# Reshaping a nanobody against 7,8-dihydroneopterin aldolase

The target was 7,8-dihydroneopterin aldolase from Alteromonadaceae, an enzyme of folate biosynthesis. The site was a mostly helical surface bordered by loops and the end of a strand.

Target sequence: MQQIFIEGLSVPTLIGVYDWERTQQTILIMDLLIDADLTQAMTSDDVNHTIDYAAVAECVKEIGAATSFELLEALSKAIVDALCARFPVQKLVLKIEKPGILPDAQKVGIQITHEVRA

Starting nanobody: QGQLVESGGGLVQPGGSLRLSCADAGDNFSSYVNAWYRQAPGKERELVARIFVNGATNYADFVKGRFTISRDNAKSTLYLQMNSLKPEDTAMYYCARLSPYPVGLEYWGQGTRVTVSA

All structures and outcomes here came from computation, and none was checked by experiment. Residues are numbered sequentially along each chain, not by an antibody scheme. Each trial made one or more swaps in the current lead, the best design so far. At first this was the starting nanobody, which could not be placed reliably on the target.

## Trial 1: glutamate in place of Tyr101

Glutamate in place of Tyr101, in the binder's third binding loop (CDR3), was expected to hurt. Neither version had a dependable pose, so contacts could not explain why.

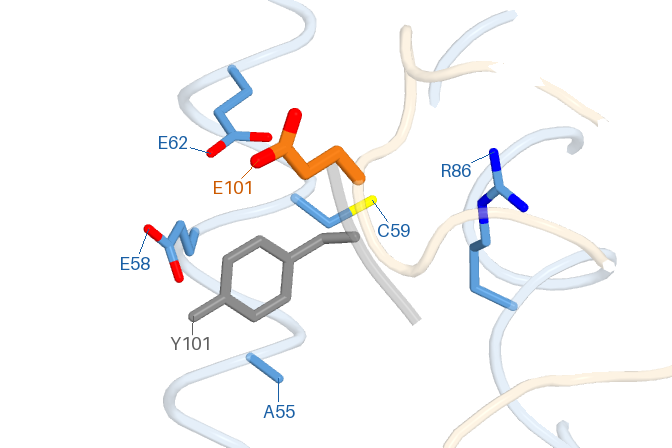
Glutamate (orange) in place of Tyr101 (gray), with target residues including Glu58, Glu62 and Arg86 in blue. In every panel, a dashed line is a polar contact in that particular model; some don't hold up in repeat predictions, and the text doesn't count them.

## Trial 2: lysine in place of Tyr101

Lysine in place of Tyr101 was computed to be neutral. A backbone hydrogen bond to the target's Arg86 appeared, but the starting design remained the current lead.

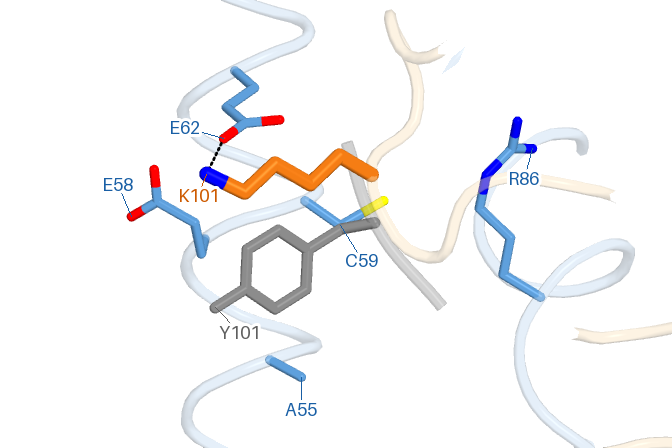
Lysine in place of Tyr101, with target Glu58, Glu62 and Arg86.

## Trial 3: serine in place of Gly104

The calculation favored serine in place of Gly104, and this CDR3 swap was kept. The nanobody now had a defined pose, although the serine made no consistent target contact. Serine is less flexible than glycine and may have steadied the loop.

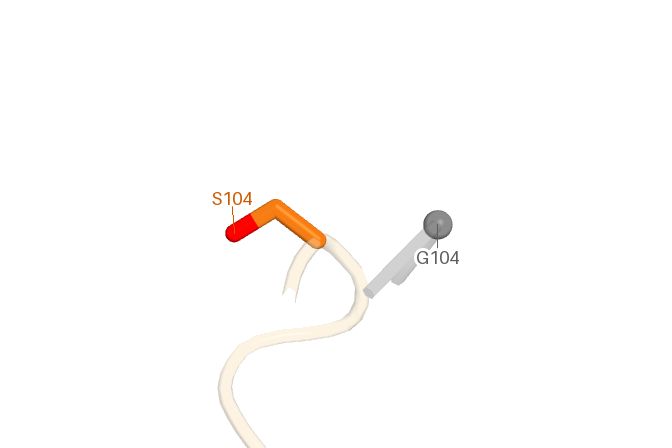
Serine in place of Gly104, with the old binder laid onto the new pose and no target residue near enough to draw.

## Trial 4: arginine, serine and proline in place of Tyr101, Pro102 and Val103

Arginine in place of Tyr101, serine in place of Pro102 and proline in place of Val103 were together expected to help, and all entered the current lead.

The tyrosine had rested against target Ala55, Glu58 and Glu62. Arginine still lay against the first two, formed salt bridges with target Asp52 and Glu58, and hydrogen-bonded to Cys59, backbone to backbone. Binder position 102 still only grazed Glu62. Pro103 kept a backbone hydrogen bond to target Arg86, lost one to Glu62 and extended its packing to Ile63. Elsewhere in the binder, Ser104 gained hydrogen bonds to target Glu62, while Asn54 left target Pro88. Charge pairing and a stiffer loop were both plausible causes, but no swap was isolated.

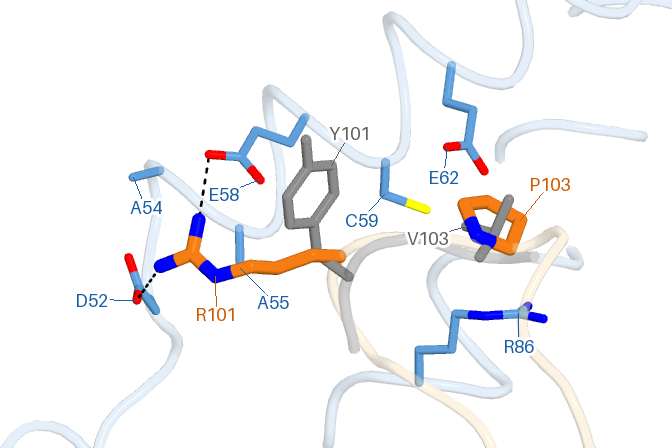
Arginine in place of Tyr101 and proline in place of Val103, with target Asp52, Glu58, Glu62 and Arg86.

## Trial 5: leucine in place of Arg101

Leucine in place of Arg101 was computed to be unfavorable. It retained only the packing against target Ala55, and binder Ser104 lost its backbone hydrogen bond to target Glu62. A greasy side chain probably suited this acidic patch poorly.

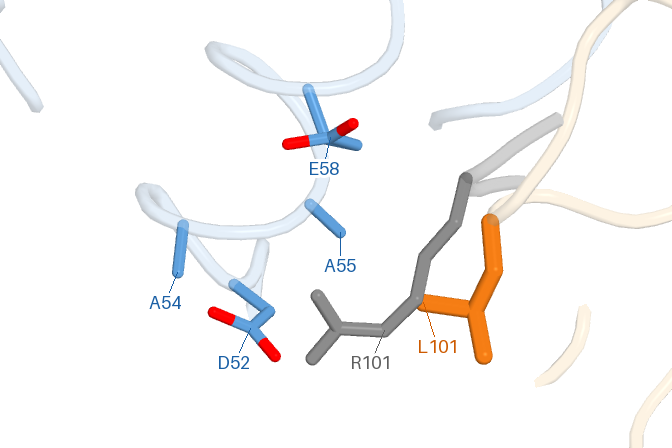
Leucine in place of Arg101, with target Asp52, Ala55 and Glu58.

## Trial 6: serine in place of Arg101

Serine in place of Arg101 was expected to make little difference, so arginine stayed. The salt bridges vanished, while the contact with target Ala55 and the backbone bond to Cys59 survived. Apparently a small polar residue could serve here without a positive charge.

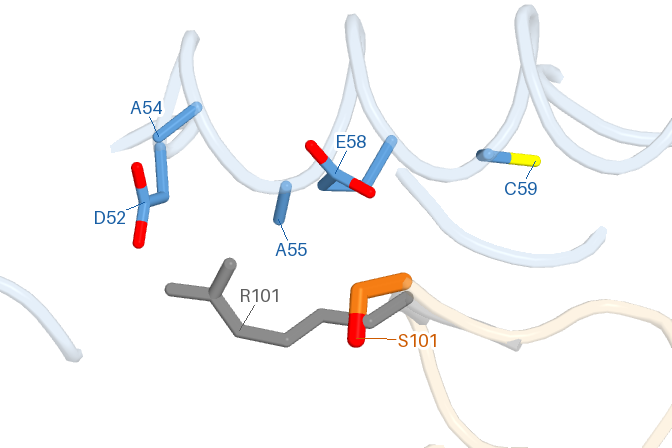
Serine in place of Arg101, with target Ala55, Glu58 and Cys59.

## Trial 7: tyrosine in place of Asn54, histidine in place of Ser104

The calculation disfavored tyrosine in place of CDR2's Asn54 combined with histidine in place of Ser104. Position 54 shifted from target His49 to Asn48, which binder Val53 stopped touching. The histidine merely brushed target Glu62, where serine had made hydrogen bonds, and binder Arg101 lost its backbone bond to target Cys59. Either swap could have been responsible.

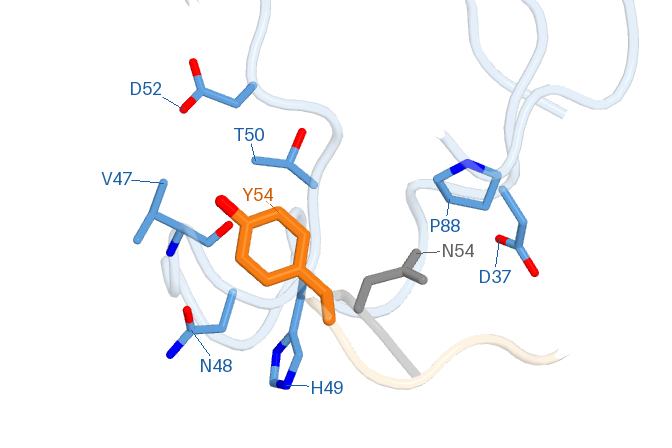
Tyrosine in place of Asn54, with target Asn48, His49 and Pro88.

## Trial 8: leucine in place of Val53, isoleucine in place of Arg101

Leucine in place of Val53 with isoleucine in place of Arg101 was expected to hurt badly. The old residues had engaged target Asn48 and the acidic patch, respectively, whereas the variant could not be placed reliably. Isoleucine echoed the earlier hydrophobic swap at 101, though its share of the damage was unknown.

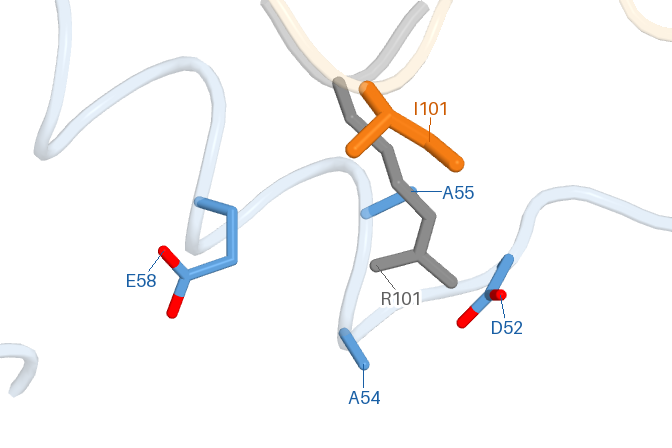
Isoleucine in place of Arg101, with target Asp52, Ala55 and Glu58.

## Trial 9: methionine in place of Arg101

Methionine in place of Arg101 was disfavored by the calculation. Like serine, it held target Ala55 and Cys59 without salt bridges, but binder Ser104 lost its backbone bond to target Glu62, as it had with leucine. Nonpolar bulk here may have disturbed the loop's fit.

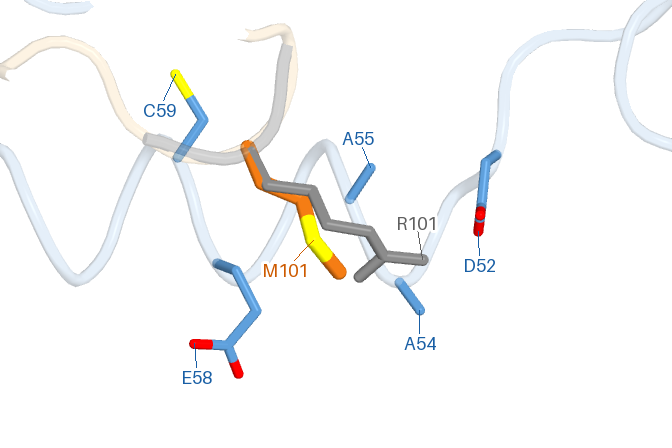
Methionine in place of Arg101, with target Ala55, Glu58 and Cys59.

## Trial 10: aspartate in place of Ser102

Aspartate in place of Ser102 was computed to be roughly neutral and was not kept. It set a negative charge near target Glu62, which serine had only grazed, and binder Ser104 lost its hydrogen bonds to that glutamate. The contacts did not explain why this was tolerated.

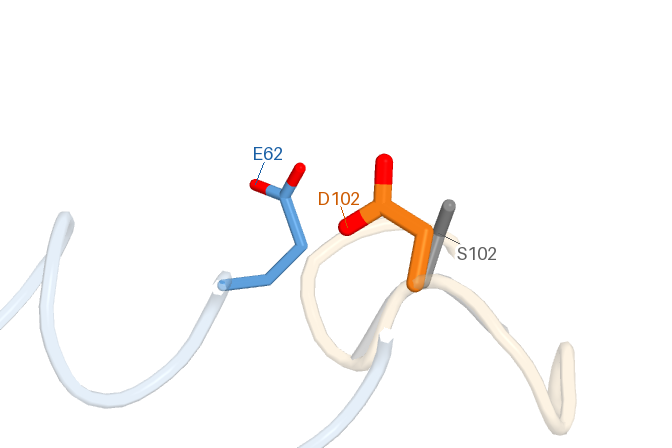
Aspartate in place of Ser102, with target Glu62.

## Trial 11: isoleucine in place of Pro103

The calculation was indifferent to isoleucine in place of Pro103, so proline remained. Isoleucine packed against target Glu62, Ile63 and Arg86, leaving Cys59, and its backbone bond went to Glu62 instead of Arg86. Binder Asn54 regained target Pro88, while binder Arg101 lost target Glu58 and Cys59. Gains and losses seemed to cancel.

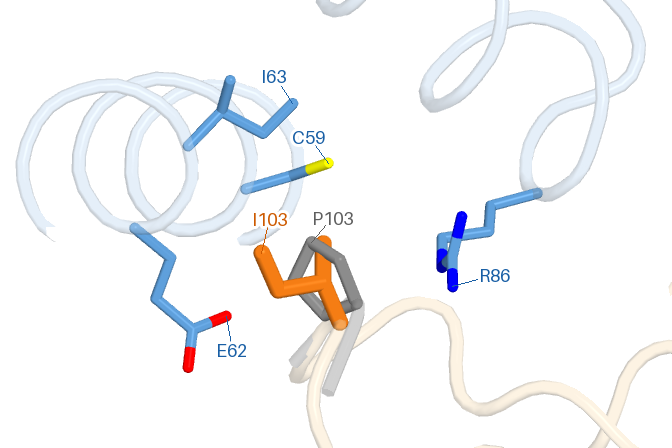
Isoleucine in place of Pro103, with target Cys59, Glu62, Ile63 and Arg86.

## Trial 12: arginine in place of Ser99

Arginine in place of CDR3's Ser99 was expected to hurt. A backbone hydrogen bond to target Arg86 dwindled to a glancing touch, and binder Arg101 and Ser104 lost their hydrogen bonds to target Cys59 and Glu62. The long, charged side chain may have displaced the loop.

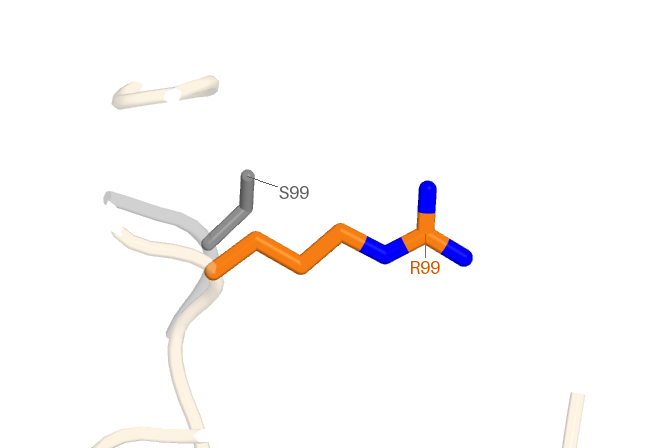
Arginine in place of Ser99, with no target residue near enough to draw.

## Trial 13: tyrosine in place of Pro100

Tyrosine in place of CDR3's Pro100 was computed to be unfavorable. It kept the contact with target Phe87 and added Ala55, but the binder's neighboring Arg101 let go of target Glu58 and Cys59. The large ring perhaps gained its packing at that neighbor's expense.

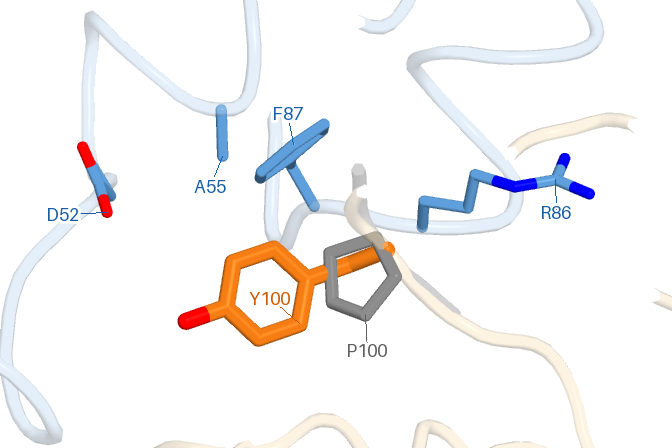
Tyrosine in place of Pro100, with target Ala55 and Phe87.

## Trial 14: phenylalanine in place of Leu98

The calculation disfavored phenylalanine in place of Leu98, near the start of CDR3. Both residues lay against target Arg86, leaving the result unexplained by contacts.

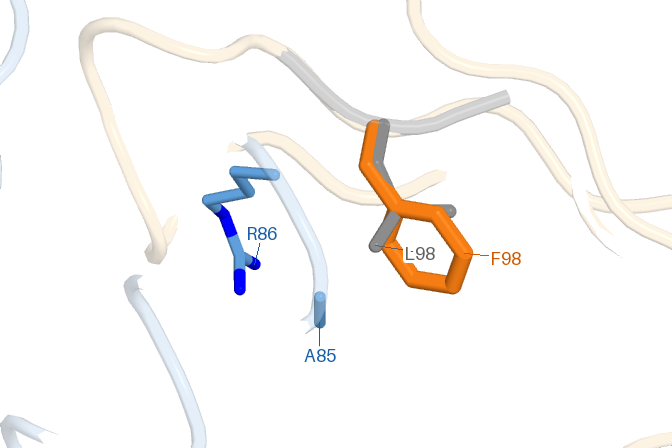
Phenylalanine in place of Leu98, with target Ala85 and Arg86.

## Trial 15: aspartate, histidine and lysine in place of Tyr32, Asn34 and Arg101

Aspartate in place of Tyr32, histidine in place of Asn34 and lysine in place of Arg101 were together expected to change little, and none was kept. Neither CDR1 position, 32 or 34, touched the target consistently before or after. Lysine held target Ala55 and Cys59 without salt bridges, again suggesting that those bridges were dispensable in this lead.

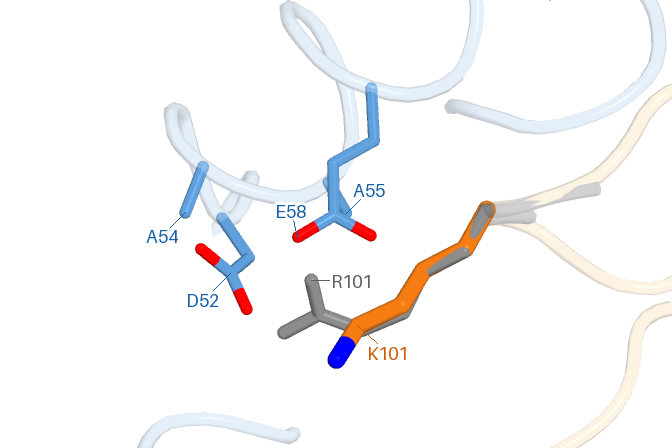
Lysine in place of Arg101, with target Asp52, Ala55 and Glu58.

## Trial 16: glutamine in place of Asn58, leucine in place of Pro100

Glutamine in place of Asn58 and leucine in place of Pro100 were computed to be favorable, and both joined the current lead. The CDR2 glutamine skimmed target Cys84 as well as Val116. Leucine kept target Phe87 and added packing against Arg86, although binder Arg101 lost its backbone bond to target Cys59. The added packing was a plausible cause, but neither swap was tried alone.

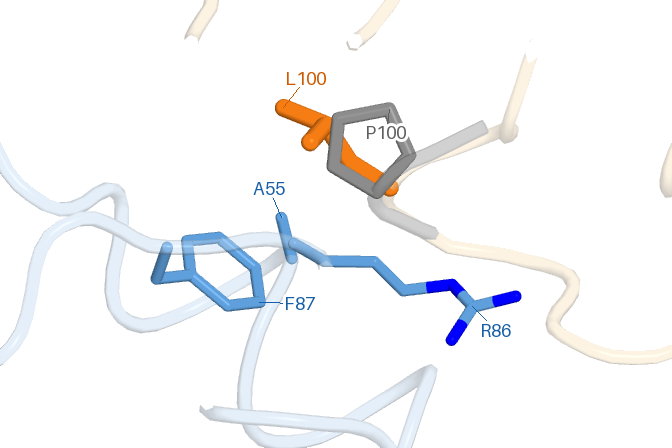
Leucine in place of Pro100, with target Ala55, Arg86 and Phe87.

## Trial 17: serine in place of Arg101, asparagine in place of Ser102

Serine in place of Arg101 with asparagine in place of Ser102 was strongly disfavored by the calculation. Arginine had bridged to target Asp52 and Glu58, but the variant had no trustworthy pose. Because serine at 101 had been tolerated earlier, the cause could have been the asparagine, the pairing or the changed lead.

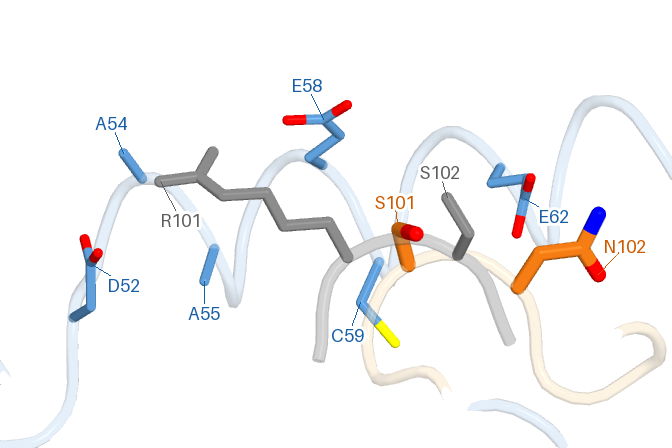
Serine in place of Arg101 and asparagine in place of Ser102, laid onto the earlier pose, with target Asp52, Glu58 and Glu62.

## Trial 18: asparagine, tyrosine and lysine in place of Phe52, Leu100 and Arg101

Asparagine in place of Phe52, tyrosine in place of Leu100 and lysine in place of Arg101 were computed to be highly unfavorable. No reliable pose remained. The CDR2 phenylalanine had covered target Arg86, Phe87 and Pro88, so its removal may have mattered, but tyrosine at 100 had already fared poorly and the effects could not be separated.

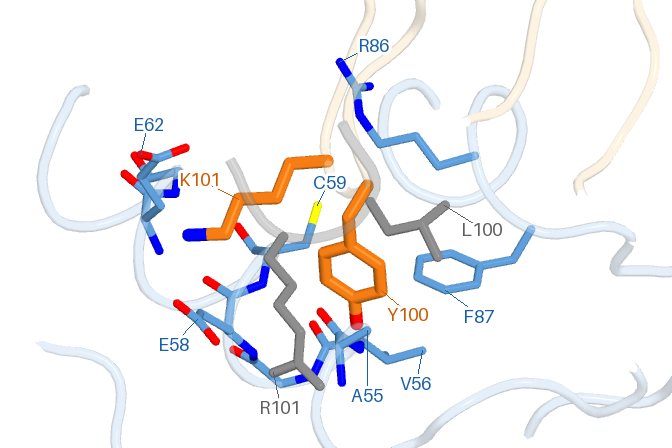
Tyrosine in place of Leu100 and lysine in place of Arg101, laid onto the earlier pose, with target Glu58, Arg86 and Phe87.

## Trial 19: threonine in place of Val33

Threonine in place of CDR1's Val33 was expected to help and was kept. It preserved valine's packing against target Arg86 and added a hydrogen bond to that residue's backbone, while binder Leu98 gained contact with target Ala85. Threonine resembles valine in shape, so its hydroxyl probably supplied a bond without spoiling the fit.

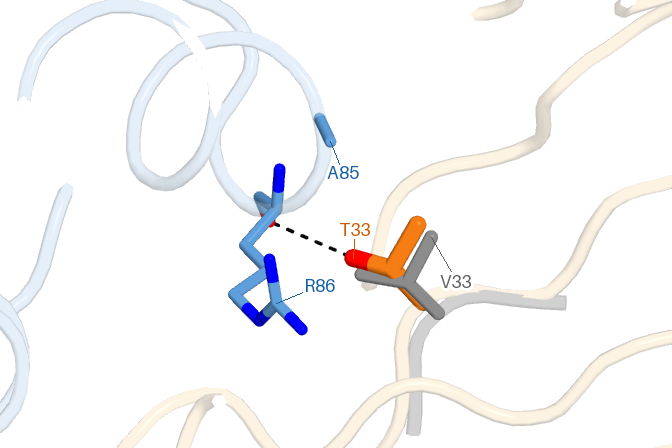
Threonine in place of Val33, with target Ala85 and Arg86.

## The resulting design

The best design carried Thr33, Gln58, Leu100, Arg101, Ser102, Pro103 and Ser104. It was computed to be far more favorable than the start, with moderate confidence in its predicted interface.

Final sequence: QGQLVESGGGLVQPGGSLRLSCADAGDNFSSYTNAWYRQAPGKERELVARIFVNGATQYADFVKGRFTISRDNAKSTLYLQMNSLKPEDTAMYYCARLSLRSPSLEYWGQGTRVTVSA

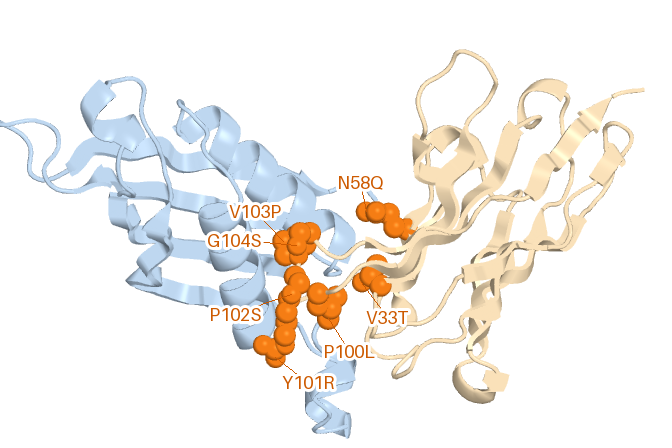
The whole complex, with the target pale blue, the binder pale orange and side chains that differ from the start as orange spheres.

## What this target wants from a binder

The predictions favored surrounding the target's Arg86 and its neighbors. Binder Thr33, Phe52, Leu98 and Leu100 packed against it, Ser99 and Pro103 offered backbone hydrogen bonds, and Glu106 formed a salt bridge. Around this center, binder Arg50 hydrogen-bonded to target Ala85, binder Val53 and Asn54 met target Asn48 and His49, and framework Asp61 paired with target Arg117.

The favored binder had a small hydroxyl-bearing residue at 33, an aromatic ring at 52, leucines at 98 and 100, and serines at 99 and 104. Position 103 accepted proline or isoleucine. At 101, arginine complemented target Asp52 and Glu58, although serine and lysine were tolerated in some settings.

The predictions argued against hydrophobic replacements for the binder's Arg101, aromatic rings at 98 or 100, and arginine at 99. They also favored rechecking any tolerated swap when it was combined with others or moved into a new lead.